# Designing a minibinder for Protein HRI1

The target is Protein HRI1 from leotiomyceta: MASFQLHNASPNQPEIPTPLPKIFTLRTPPSCDAWRKPPSTNDFNAPFLVRTIALSSLRAARVTVTAQWKTKFDQGGLLLVLPPHKKTDDRNHRSQRRWVKTGIEFFEGKPNISTVASDRWSDWSLAPLPEDSARKITIELSREVANHEKTSTLWVHFVDPVSGNKRPLREVAWVFEEENLNGDGECEIGVYSAKPIRDEDDGEKELDVSFEDLIIEEW

The starting binder has 86 residues: MADDLTVESAELSPDSTPEERVLRVVVRHGDESYVVRVRYELDGSGSGADHMASVRIDDAPDDLRFPISAAAKRYLEAHPEAFRAA

Predicted starting complex, target first:
């Protein structure tokens, strides 16, 4: 049984209170990311705050995320981490954790809803922010239930802050496959932030990403 | 409450263990009530501080599950007396 643990924290990260407050902030140094791309890019040096649970227990996670998004690839949101595949295929799976990140990412001069699923390599999708959500969104990860049965699929939804209605953004079909659930199949679930590119006017400036109402729901 | 969510009660559940406290919170929306079980775990530091780990909700409409959970969380943050055994 594990509490939330902060990984890759900036040296300048203020202490996060225990228990987690309604609003808390990850301070994010430049030159950090979570991204895997051929032939050899495998970045996972971005700050993240997660707890470990059984993967089979995860029903949903939701958070509201915001920041002063400014520089290309400034980002923050939910993070779900799975251990590497148990097979010993060194070329493809040797030491590589798998993960899904989703939230806001600044790209081409504006914030976007961003989702990356990284199994062997990263697969990135973007969607526009709704007109009234210029820098803040509520995002949700959930396990699909179809025909009264839990499936292998993780859904990513945008949650409209006014109506509470959910809009589907992305399916990630492999997260809850049987291989991942077997034995003591665990995951880490929580939040992350990243700042891959330095700001032009102050290359040492860190990004503060704020999170509100992080909730993890179990079955 | 303007959003029609009201916490009716919060009590330490008999399901609690020394390592894990479970708060049973009843949240009302209109004429319906929902039971939220909020699980807190002691941190390993020895400080006695609990970490809110997760929630479970009995039958509730999908669009209410997270608002109900948020209301329960906010209430427990403001009412530490709920963590005492009755």
């Amino acid at each position: 049984m594990a509490s939330f643990q902060l990984h890759n924290a900036s040296p300048n990260q203020p202490e996060i209170p225990t228990p987690l407050p309604k609003i808390f902030t990850l301070r994010t140094p430049p030159s950090c990311d979570a991204w895997r791309k051929p032939p050899s890019t495998n970045d996972f040096n971005a700050p993240f705050l997660v707890r470990t649970i059984a993967l089979s227990s995860l029903r949903a996670a939701r958070v509201t995320v915001t920041a002063q998004w400014k520089t290309k690839f400034d980002q923050g949101g939910l993070l779900l981490v799975l251990p590497p595949h148990k097979k010993t295929d060194d070329r493809n799976h040797r030491s590589q954790r798998r993960w899904v990140k989703t939230g806001i990412e600044f790209f081409e001069g504006k914030p976007n809803i961003s989702t990356v699923a990284s199994d062997r390599w990263s697969d990135w999708s973007l969607a526009p922010l709704p007109e009234d959500s210029a820098r803040k969104i509520t995002i949700e990860l959930s396990r699909e239930v179809a025909n009264h049965e839990k499936t292998s699929t993780l859904w990513v939804h945008f949650v409209d802050p006014v109506s509470g209605n959910k809009r589907p953004l992305r399916e990630v079909a492999w997260v809850f496959e049987e291989e991942n659930l077997n034995g003591d199949g665990e995951c880490e679930i929580g939040v992350y932030s990243a700042k891959p590119i330095r700001d032009e006017d102050d290359g040492e400036k860190e990004l503060d990403v704020s999170f509100e109402d992080l909730i993890i729901e179990e079955w | 409450m303007a959003d029609d969510l009201t916490v009716e009660s919060a009590e330490l559940s008999p399901d609690s263990t020394p390592e894990e406290r479970v708060l049973r919170v009843v949240v009302r929306h209109g004429d319906e009530s929902y039971v939220v079980r909020v699980r807190y775990e002691l941190d390993g530091s020895g400080s006695g501080a609990d970490h809110m780990a997760s929630v479970r909700i009995d039958d509730a409409p999908d669009d209410l599950r997270f608002p109900i959970s948020a209301a329960a969380k906010r209430y427990l943050e403001a009412h530490p007396e709920a963590f005492r055994a009755a």

At the site, the binder's fourth strand pairs with the backbone of target Ile216 and Glu218. Its third strand reaches target Arg51, its helix lies over target Ile215, and a loop meets target Ser3 and Thr18.

All structures here are modeled, and all binding outcomes are predicted from them rather than measured. Each design is compared with the parent, the best design so far, and its mutations carry forward only if it improves on it. Mutations always refer to the binder.

## 1. Leu5Met + His51Ser + Met52Leu + Ala53Pro

Binder His51 rests on target Ser3 and Thr18, Met52 grazes target Phe4 and Pro19, Ala53 meets target Arg51, and Leu5 has no steady contact. Should this design be considered a downgrade from the parent?

No, it is a large predicted upgrade and becomes the parent. The binder shifts, and Leu52 nestles among target Leu20, Leu49, Val50, Leu214 and Ile216, with backbone hydrogen bonds to target Gln5 and Arg51. Binder Glu20 gains a salt bridge to that arginine. Filling the hydrophobic pocket probably helps, though no mutation is tested alone.

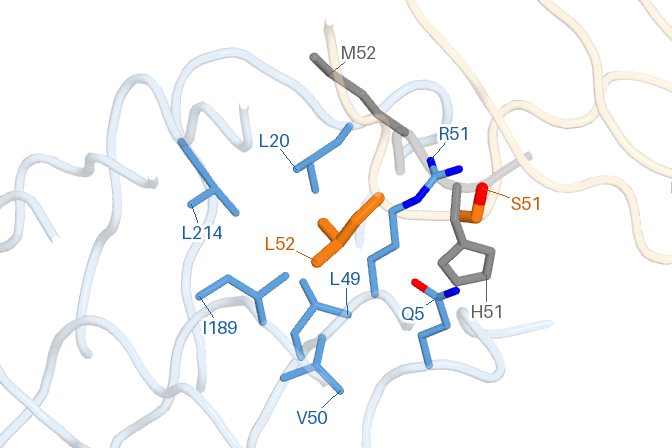
Met52Leu + His51Ser near target Leu20, Leu49 and Arg51, with the old binder laid onto the new pose, old side chains gray, new ones orange and target residues blue. Only one of the repeated predictions is pictured each time, with dashes for its possible hydrogen bonds; the text counts only contacts that most of the models share.

## 2. Glu20Arg + Glu41Lys + Leu52Lys

Binder Glu20 pairs with target Arg51, Glu41 hydrogen-bonds to target Gln5, and Leu52 fills the pocket. Which direction does predicted affinity move?

Sharply downward, and no reliable pose emerges. The added positive charges may repel target Arg51, and lysine is a poor match for a greasy pocket.

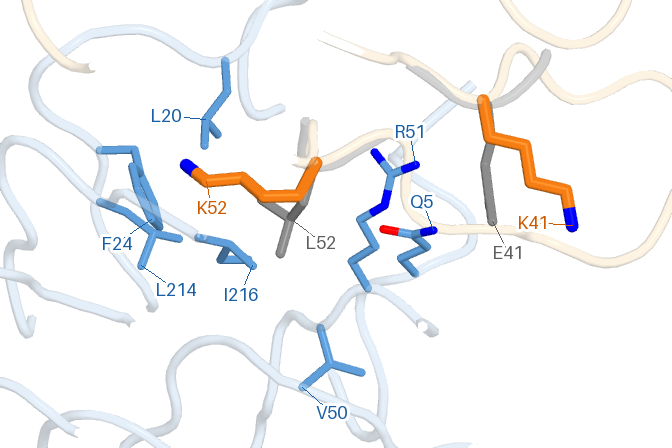
Leu52Lys + Glu41Lys laid onto the parent's pose, near target Gln5, Val50 and Arg51.

## 3. Arg39Phe + Asp50Ser + Pro53Val + Ser54Gln

Binder strand residues Arg39 and Ser54 both engage target Arg51 and Glu218. In the loop, Asp50 touches target Thr18 and Pro53 skims target Arg51 and Ile216. Is this design predicted to be stronger or weaker than the parent?

Much weaker, with no dependable placement. Losing the salt bridge from binder Arg39 to target Glu218 may contribute, as may crowding at position 54.

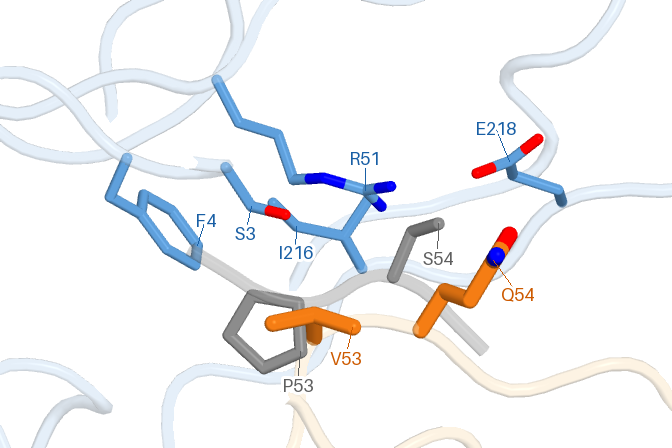
Ser54Gln + Pro53Val beside target Arg51, Ile216 and Glu218.

## 4. Asp63Glu + Ser69Ala + Ala70Leu

On the binder's helix, Ser69 rests against target Ile215, Ala70 just reaches it, and Asp63 has no steady partner. What would you expect these mutations to do to binding?

Probably strengthen it, by a large predicted margin, so this design becomes the parent. Ala69 stays on target Ile215, Leu70 reaches target Asp213, and Glu63 remains unengaged. Binder Glu41 gains a hydrogen bond to the backbone of target Thr52. A more hydrophobic helix face may cover this stretch better, but the mutations' separate effects are unknown.

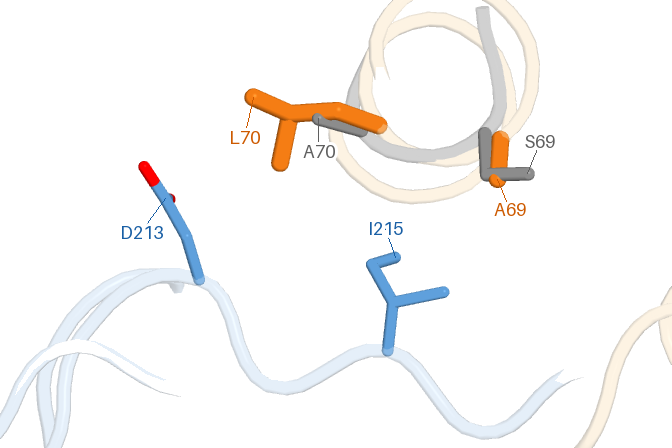
Ser69Ala + Ala70Leu beside target Asp213 and Ile215.

## 5. Arg65His + Phe66Asn + Arg74His

Binder Arg65 and Arg74 form salt bridges with target Glu217 and Asp213 respectively, while Phe66 lies against target Arg62 and Ile215. How do these helix mutations alter recognition of the target?

Predicted recognition worsens greatly, and the pose becomes uncertain. Mostly neutral histidines probably cannot replace the salt bridges, and asparagine lacks phenylalanine's broad nonpolar surface.

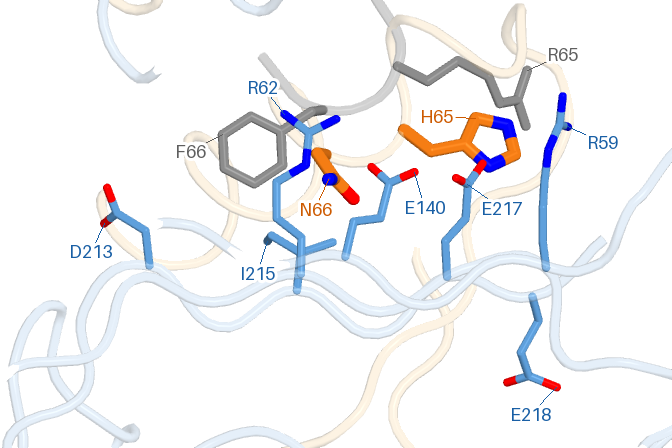
Phe66Asn + Arg65His laid onto the parent's pose, near target Arg62, Ile215 and Glu217.

## 6. Arg39Val + Leu42Met + Leu52Asp

Binder Arg39 bridges to target Glu218, Leu42 brushes target Phe4, and Leu52 occupies the pocket. Suppose someone claims this design beats the parent: agree or disagree?

Disagree; it is predicted to bind worse. In a shifted pose, Val39 and Met42 have no steady contacts. Asp52 keeps a backbone bond to target Arg51 but moves toward target Phe4 and Pro19, plausibly because burying a charge is costly.

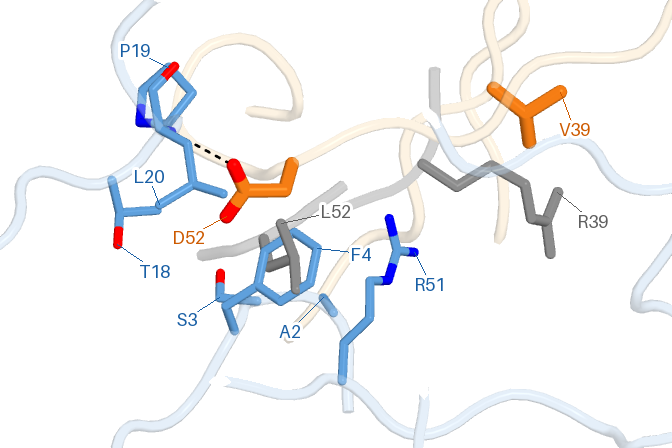
Leu52Asp + Arg39Val near target Phe4, Pro19, Leu20 and Arg51.

## 7. Glu41Tyr + Asp43Glu + Lys73Arg + Phe83Leu

Binder Glu41 hydrogen-bonds to target Gln5 and Thr52, and Lys73 to the backbone of target Leu214. Binder Asp43 and Phe83 touch target Phe4 and Pro19 respectively. Is this a downgrade?

Yes, a large predicted downgrade. Arg73 adds bonds to the backbone of target Leu20 and Pro21, but the binder shifts, Tyr41 touches only target Met1, and Glu43 and Leu83 disengage. Those losses apparently outweigh the new bonds.

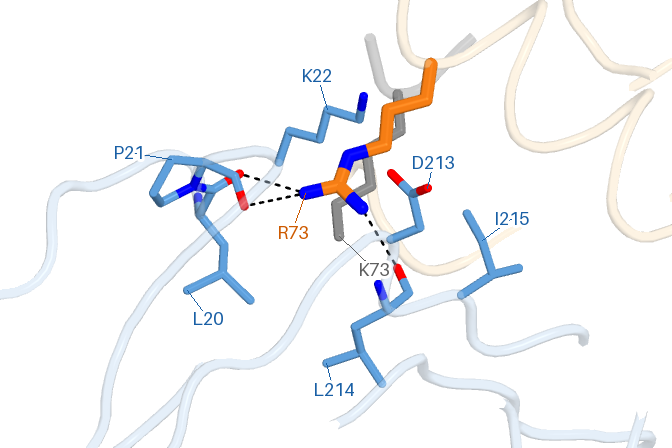
Lys73Arg beside target Leu20, Pro21 and Leu214.

## 8. Glu41Phe + Arg56Val + Glu77Arg

Binder Glu41 bonds to target Gln5 and Thr52, Arg56 pairs with target Glu218, and Glu77 bonds to the backbone of target Lys22. Which way does computed affinity move?

Far downward. Phe41 still touches target Arg51, Val56 target Glu218, and Arg77 target Pro21 and Lys22, but their hydrogen bonds and salt bridge are gone. Simple contact seems a poor substitute for polar pairing here.

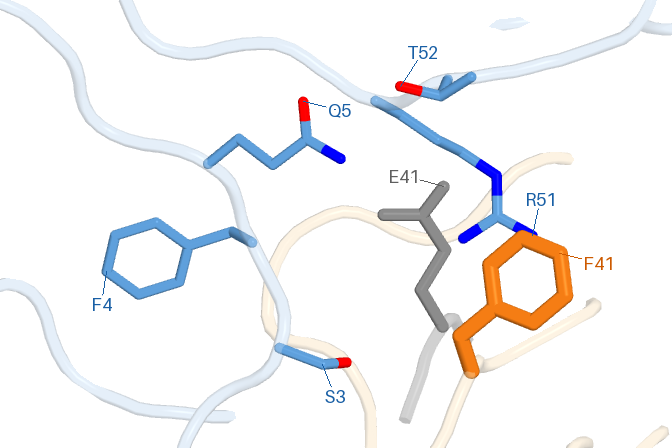
Glu41Phe near target Gln5, Arg51 and Thr52.

## 9. Ala49Pro + Pro53Gly + Leu70Arg

Binder Ala49 lightly meets target Thr18 through Leu20, Pro53 skims target Arg51 and Ile216, and Leu70 rests on target Asp213. Which describes this design better, stronger or weaker?

Much weaker, in the prediction. Arg70 touches target Asp213 without forming a salt bridge, and the shifted binder loses the bridges made by its Glu20 and Arg39. Moving a rigid proline and adding a flexible glycine may reshape the loop carrying Leu52.

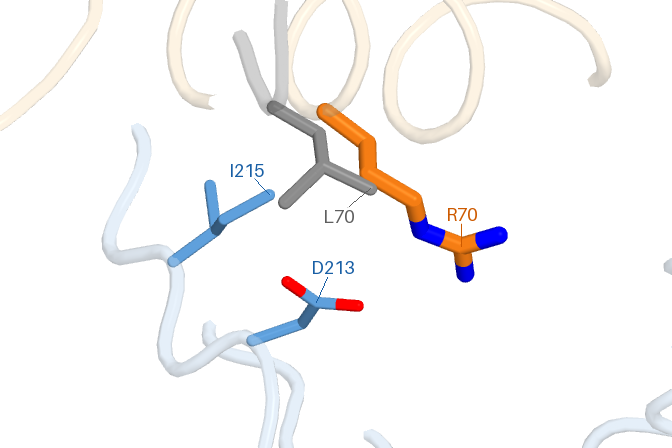
Leu70Arg beside target Asp213 and Ile215.

## 10. Tyr40Asn + Ser51Phe + Val55Asn

Binder Tyr40 grazes target Arg51, Ser51 grazes the target's N-terminal segment, and Val55 pairs backbone to backbone with target Ile216 and Glu218. What would you expect to happen to binding?

It is predicted to weaken greatly. The pose changes, Phe51 meets target Pro19, and Asn55 loses the strand pairing. Asparagine favors strands less than valine does, which may explain how a side-chain change costs backbone bonds.

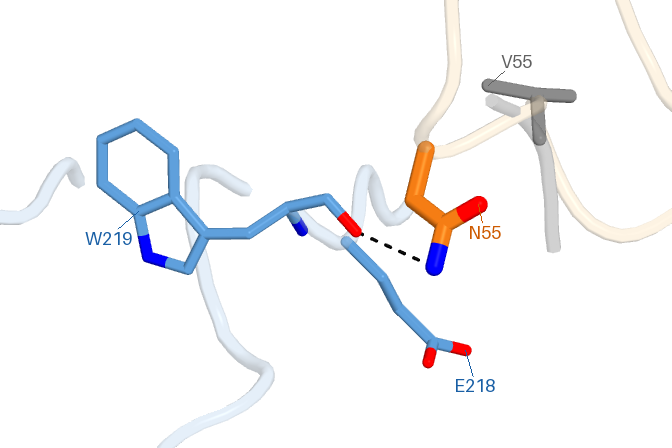
Val55Asn near target Glu218 and Trp219, with the old binder laid onto the new pose.

## 11. Leu42Arg + Arg56Lys + Phe66Asp

Binder Leu42 brushes target Phe4, Arg56 bridges to target Glu218, and Phe66 covers target Arg62 and Ile215. How does recognition change?

Modeled recognition becomes far worse, leaving no trustworthy pose. Lysine preserves the charge at 56, so suspicion falls more on the small, charged aspartate facing target Ile215, though its effect is not isolated.

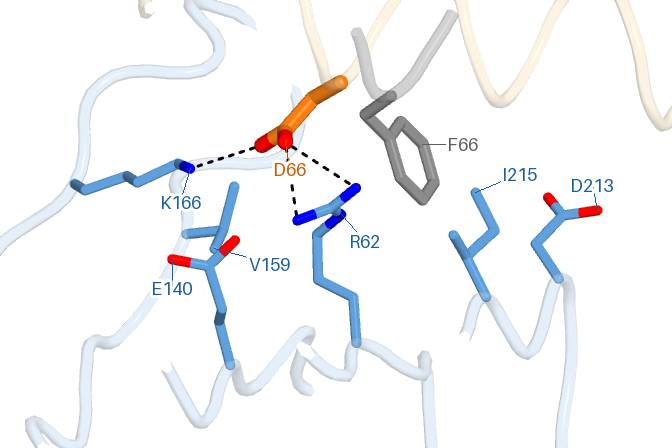
Phe66Asp near target Arg62, Asp213 and Ile215.

## 12. Ser51His + Leu52Met + Arg56Leu

Binder Ser51 skims target Ala2, Phe4 and Gln5, Leu52 sits in the pocket, and Arg56 pairs with target Glu218. Would you agree that this design binds better than the parent?

Disagree; predicted binding is far worse. With two starting residues restored, the binder shifts and Met52 has no steady contact. Leu56 touches target Glu218 and Trp219 but cannot form a salt bridge. This fits a pocket preferring branched leucine, although the lost charge may also matter.

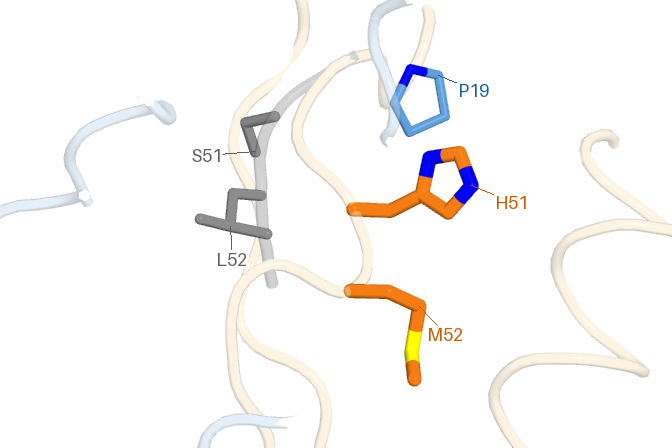
Leu52Met + Ser51His near target Pro19, with the old binder laid onto the new pose.

## 13. Val55Arg + Arg65Lys + Leu70Phe + Lys73Arg

Binder Val55 pairs with the target strand, Arg65 bridges to target Glu217, and Leu70 and Lys73 cover target Asp213 through Ile215. Should this count as a downgrade?

Yes, a severe one in the prediction, with no convincing pose. The helix mutations retain their chemical character, so a long, charged arginine in the paired strand is a plausible but unproven cause.

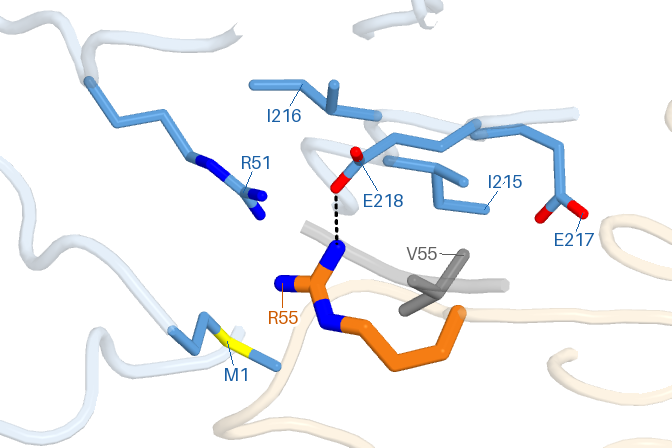
Val55Arg beside target Ile216, Glu217 and Glu218.

## 14. Asp43Thr + Asp62Tyr + Phe66Leu + Glu77Asp

Binder Asp43 touches target Phe4, Asp62 bridges to target Arg59, Phe66 covers target Arg62 and Ile215, and Glu77 reaches target Pro21 and Lys22. Where does predicted affinity go?

Downward. Tyr62 lies against target Arg59, Val145 and Trp219, and Leu66 retains phenylalanine's partners, but the shorter Asp77 loses contact. The binder shifts, and the loss of salt bridges from its positions 20, 39 and 62 probably outweighs the new packing.

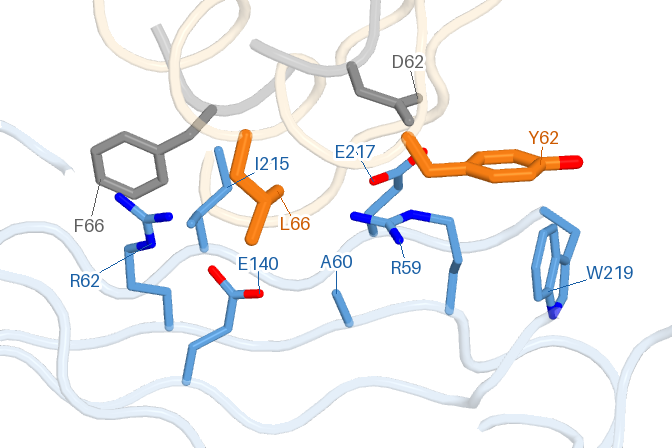
Phe66Leu + Asp62Tyr near target Arg59, Arg62, Ile215 and Trp219.

## 15. Glu20Arg + Glu41Asp + Ser54Leu + Lys73Ile

Binder Glu20 pairs with target Arg51. Hydrogen bonds link Glu41 to target Gln5 and Thr52, Ser54 to target Arg51 and Glu218, and Lys73 to target Leu214. Is this a stronger binder or a weaker one?

A far weaker one, as modeled. In a shifted pose, Asp41 takes over the bridge to target Arg51 while Arg20 disengages. The side chains of Leu54 and Ile73 cannot hydrogen-bond, so a depleted polar network is the likely problem.

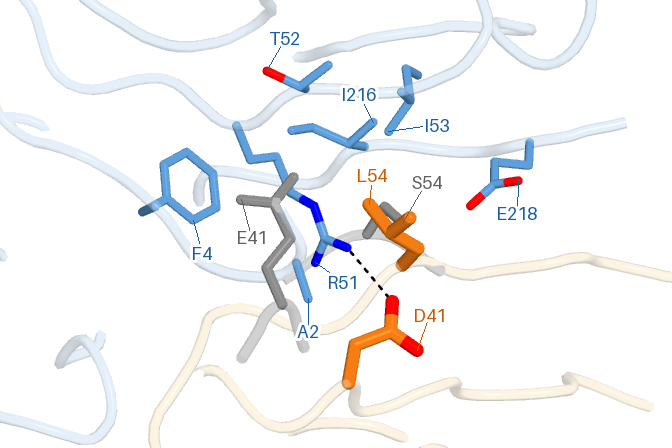
Ser54Leu + Glu41Asp near target Arg51, Ile53, Ile216 and Glu218.

## 16. Asp50Asn + Arg56Asn + Ile57Arg + Arg65Ser

Binder Asp50 touches target Thr18, Arg56 bridges to target Glu218, and Arg65 bridges to target Glu217, which binder Ile57 only grazes. What might these mutations do to binding strength?

Probably weaken it greatly, and the predicted pose is unreliable. Both target glutamates lose an arginine partner, and the new Arg57 apparently cannot compensate.

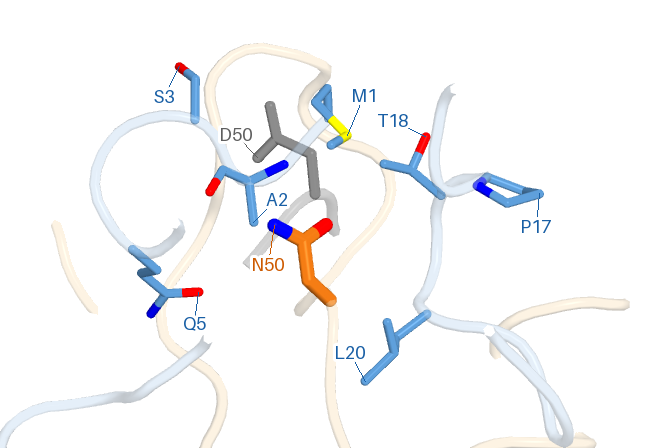
Asp50Asn laid onto the parent's pose, near target Gln5, Thr18 and Leu20.

## 17. Ser51Phe + Val55Lys + Arg56Gln + Phe66Tyr

Binder Ser51 skims the target's N-terminal segment, Val55 and Arg56 hold target Ile216 through Glu218, and Phe66 covers target Arg62 and Ile215. How is recognition affected?

Predicted recognition worsens greatly. With no reliable pose, contacts cannot explain why, but disturbing the paired strand and its salt bridge is a reasonable guess.

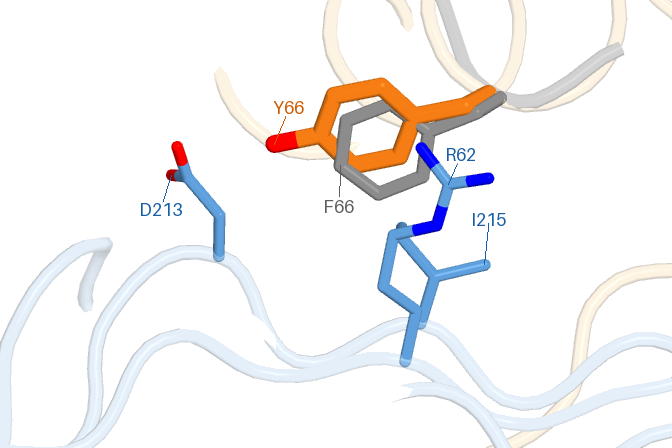
Phe66Tyr laid onto the parent's pose, near target Arg62, Asp213 and Ile215.

## What does this target want from a binder?

The best predicted binder is design 4, far ahead of the start, carrying Leu5Met + His51Ser + Met52Leu + Ala53Pro + Asp63Glu + Ser69Ala + Ala70Leu.

Its sequence is: MADDMTVESAELSPDSTPEERVLRVVVRHGDESYVVRVRYELDGSGSGADSLPSVRIDDAPDELRFPIALAAKRYLEAHPEAFRAA

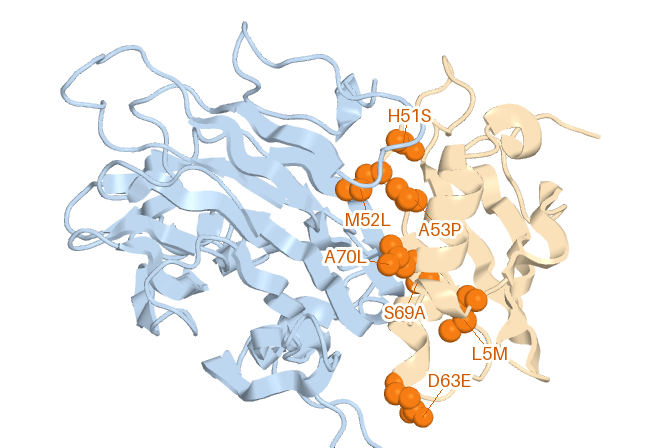
The final complex, with the target pale blue, the binder pale orange and side chains that differ from the start as orange spheres.

Because mutations always come in groups, single-position preferences are inferences. The predictions favor leucine at binder position 52 for the hydrophobic pocket, small polar serine at 54 and strand-forming valine at 55. On the helix, they favor nonpolar Phe66, Ala69 and Leu70 around target Ile215 and Asp213.

Around these, they favor matched charges: binder Glu20 and Asp62 facing target Arg51 and Arg59, and arginines at 39, 56, 65 and 74 facing target Glu218, Glu217 and Asp213. Binder Glu41, Lys73 and Glu77 add hydrogen bonds to the target's backbone.

The predictions argue against charges at binder positions 52, 55 and 66, against reshaping the loop around Leu52, and against trading salt bridges or hydrogen bonds for nonpolar contact alone.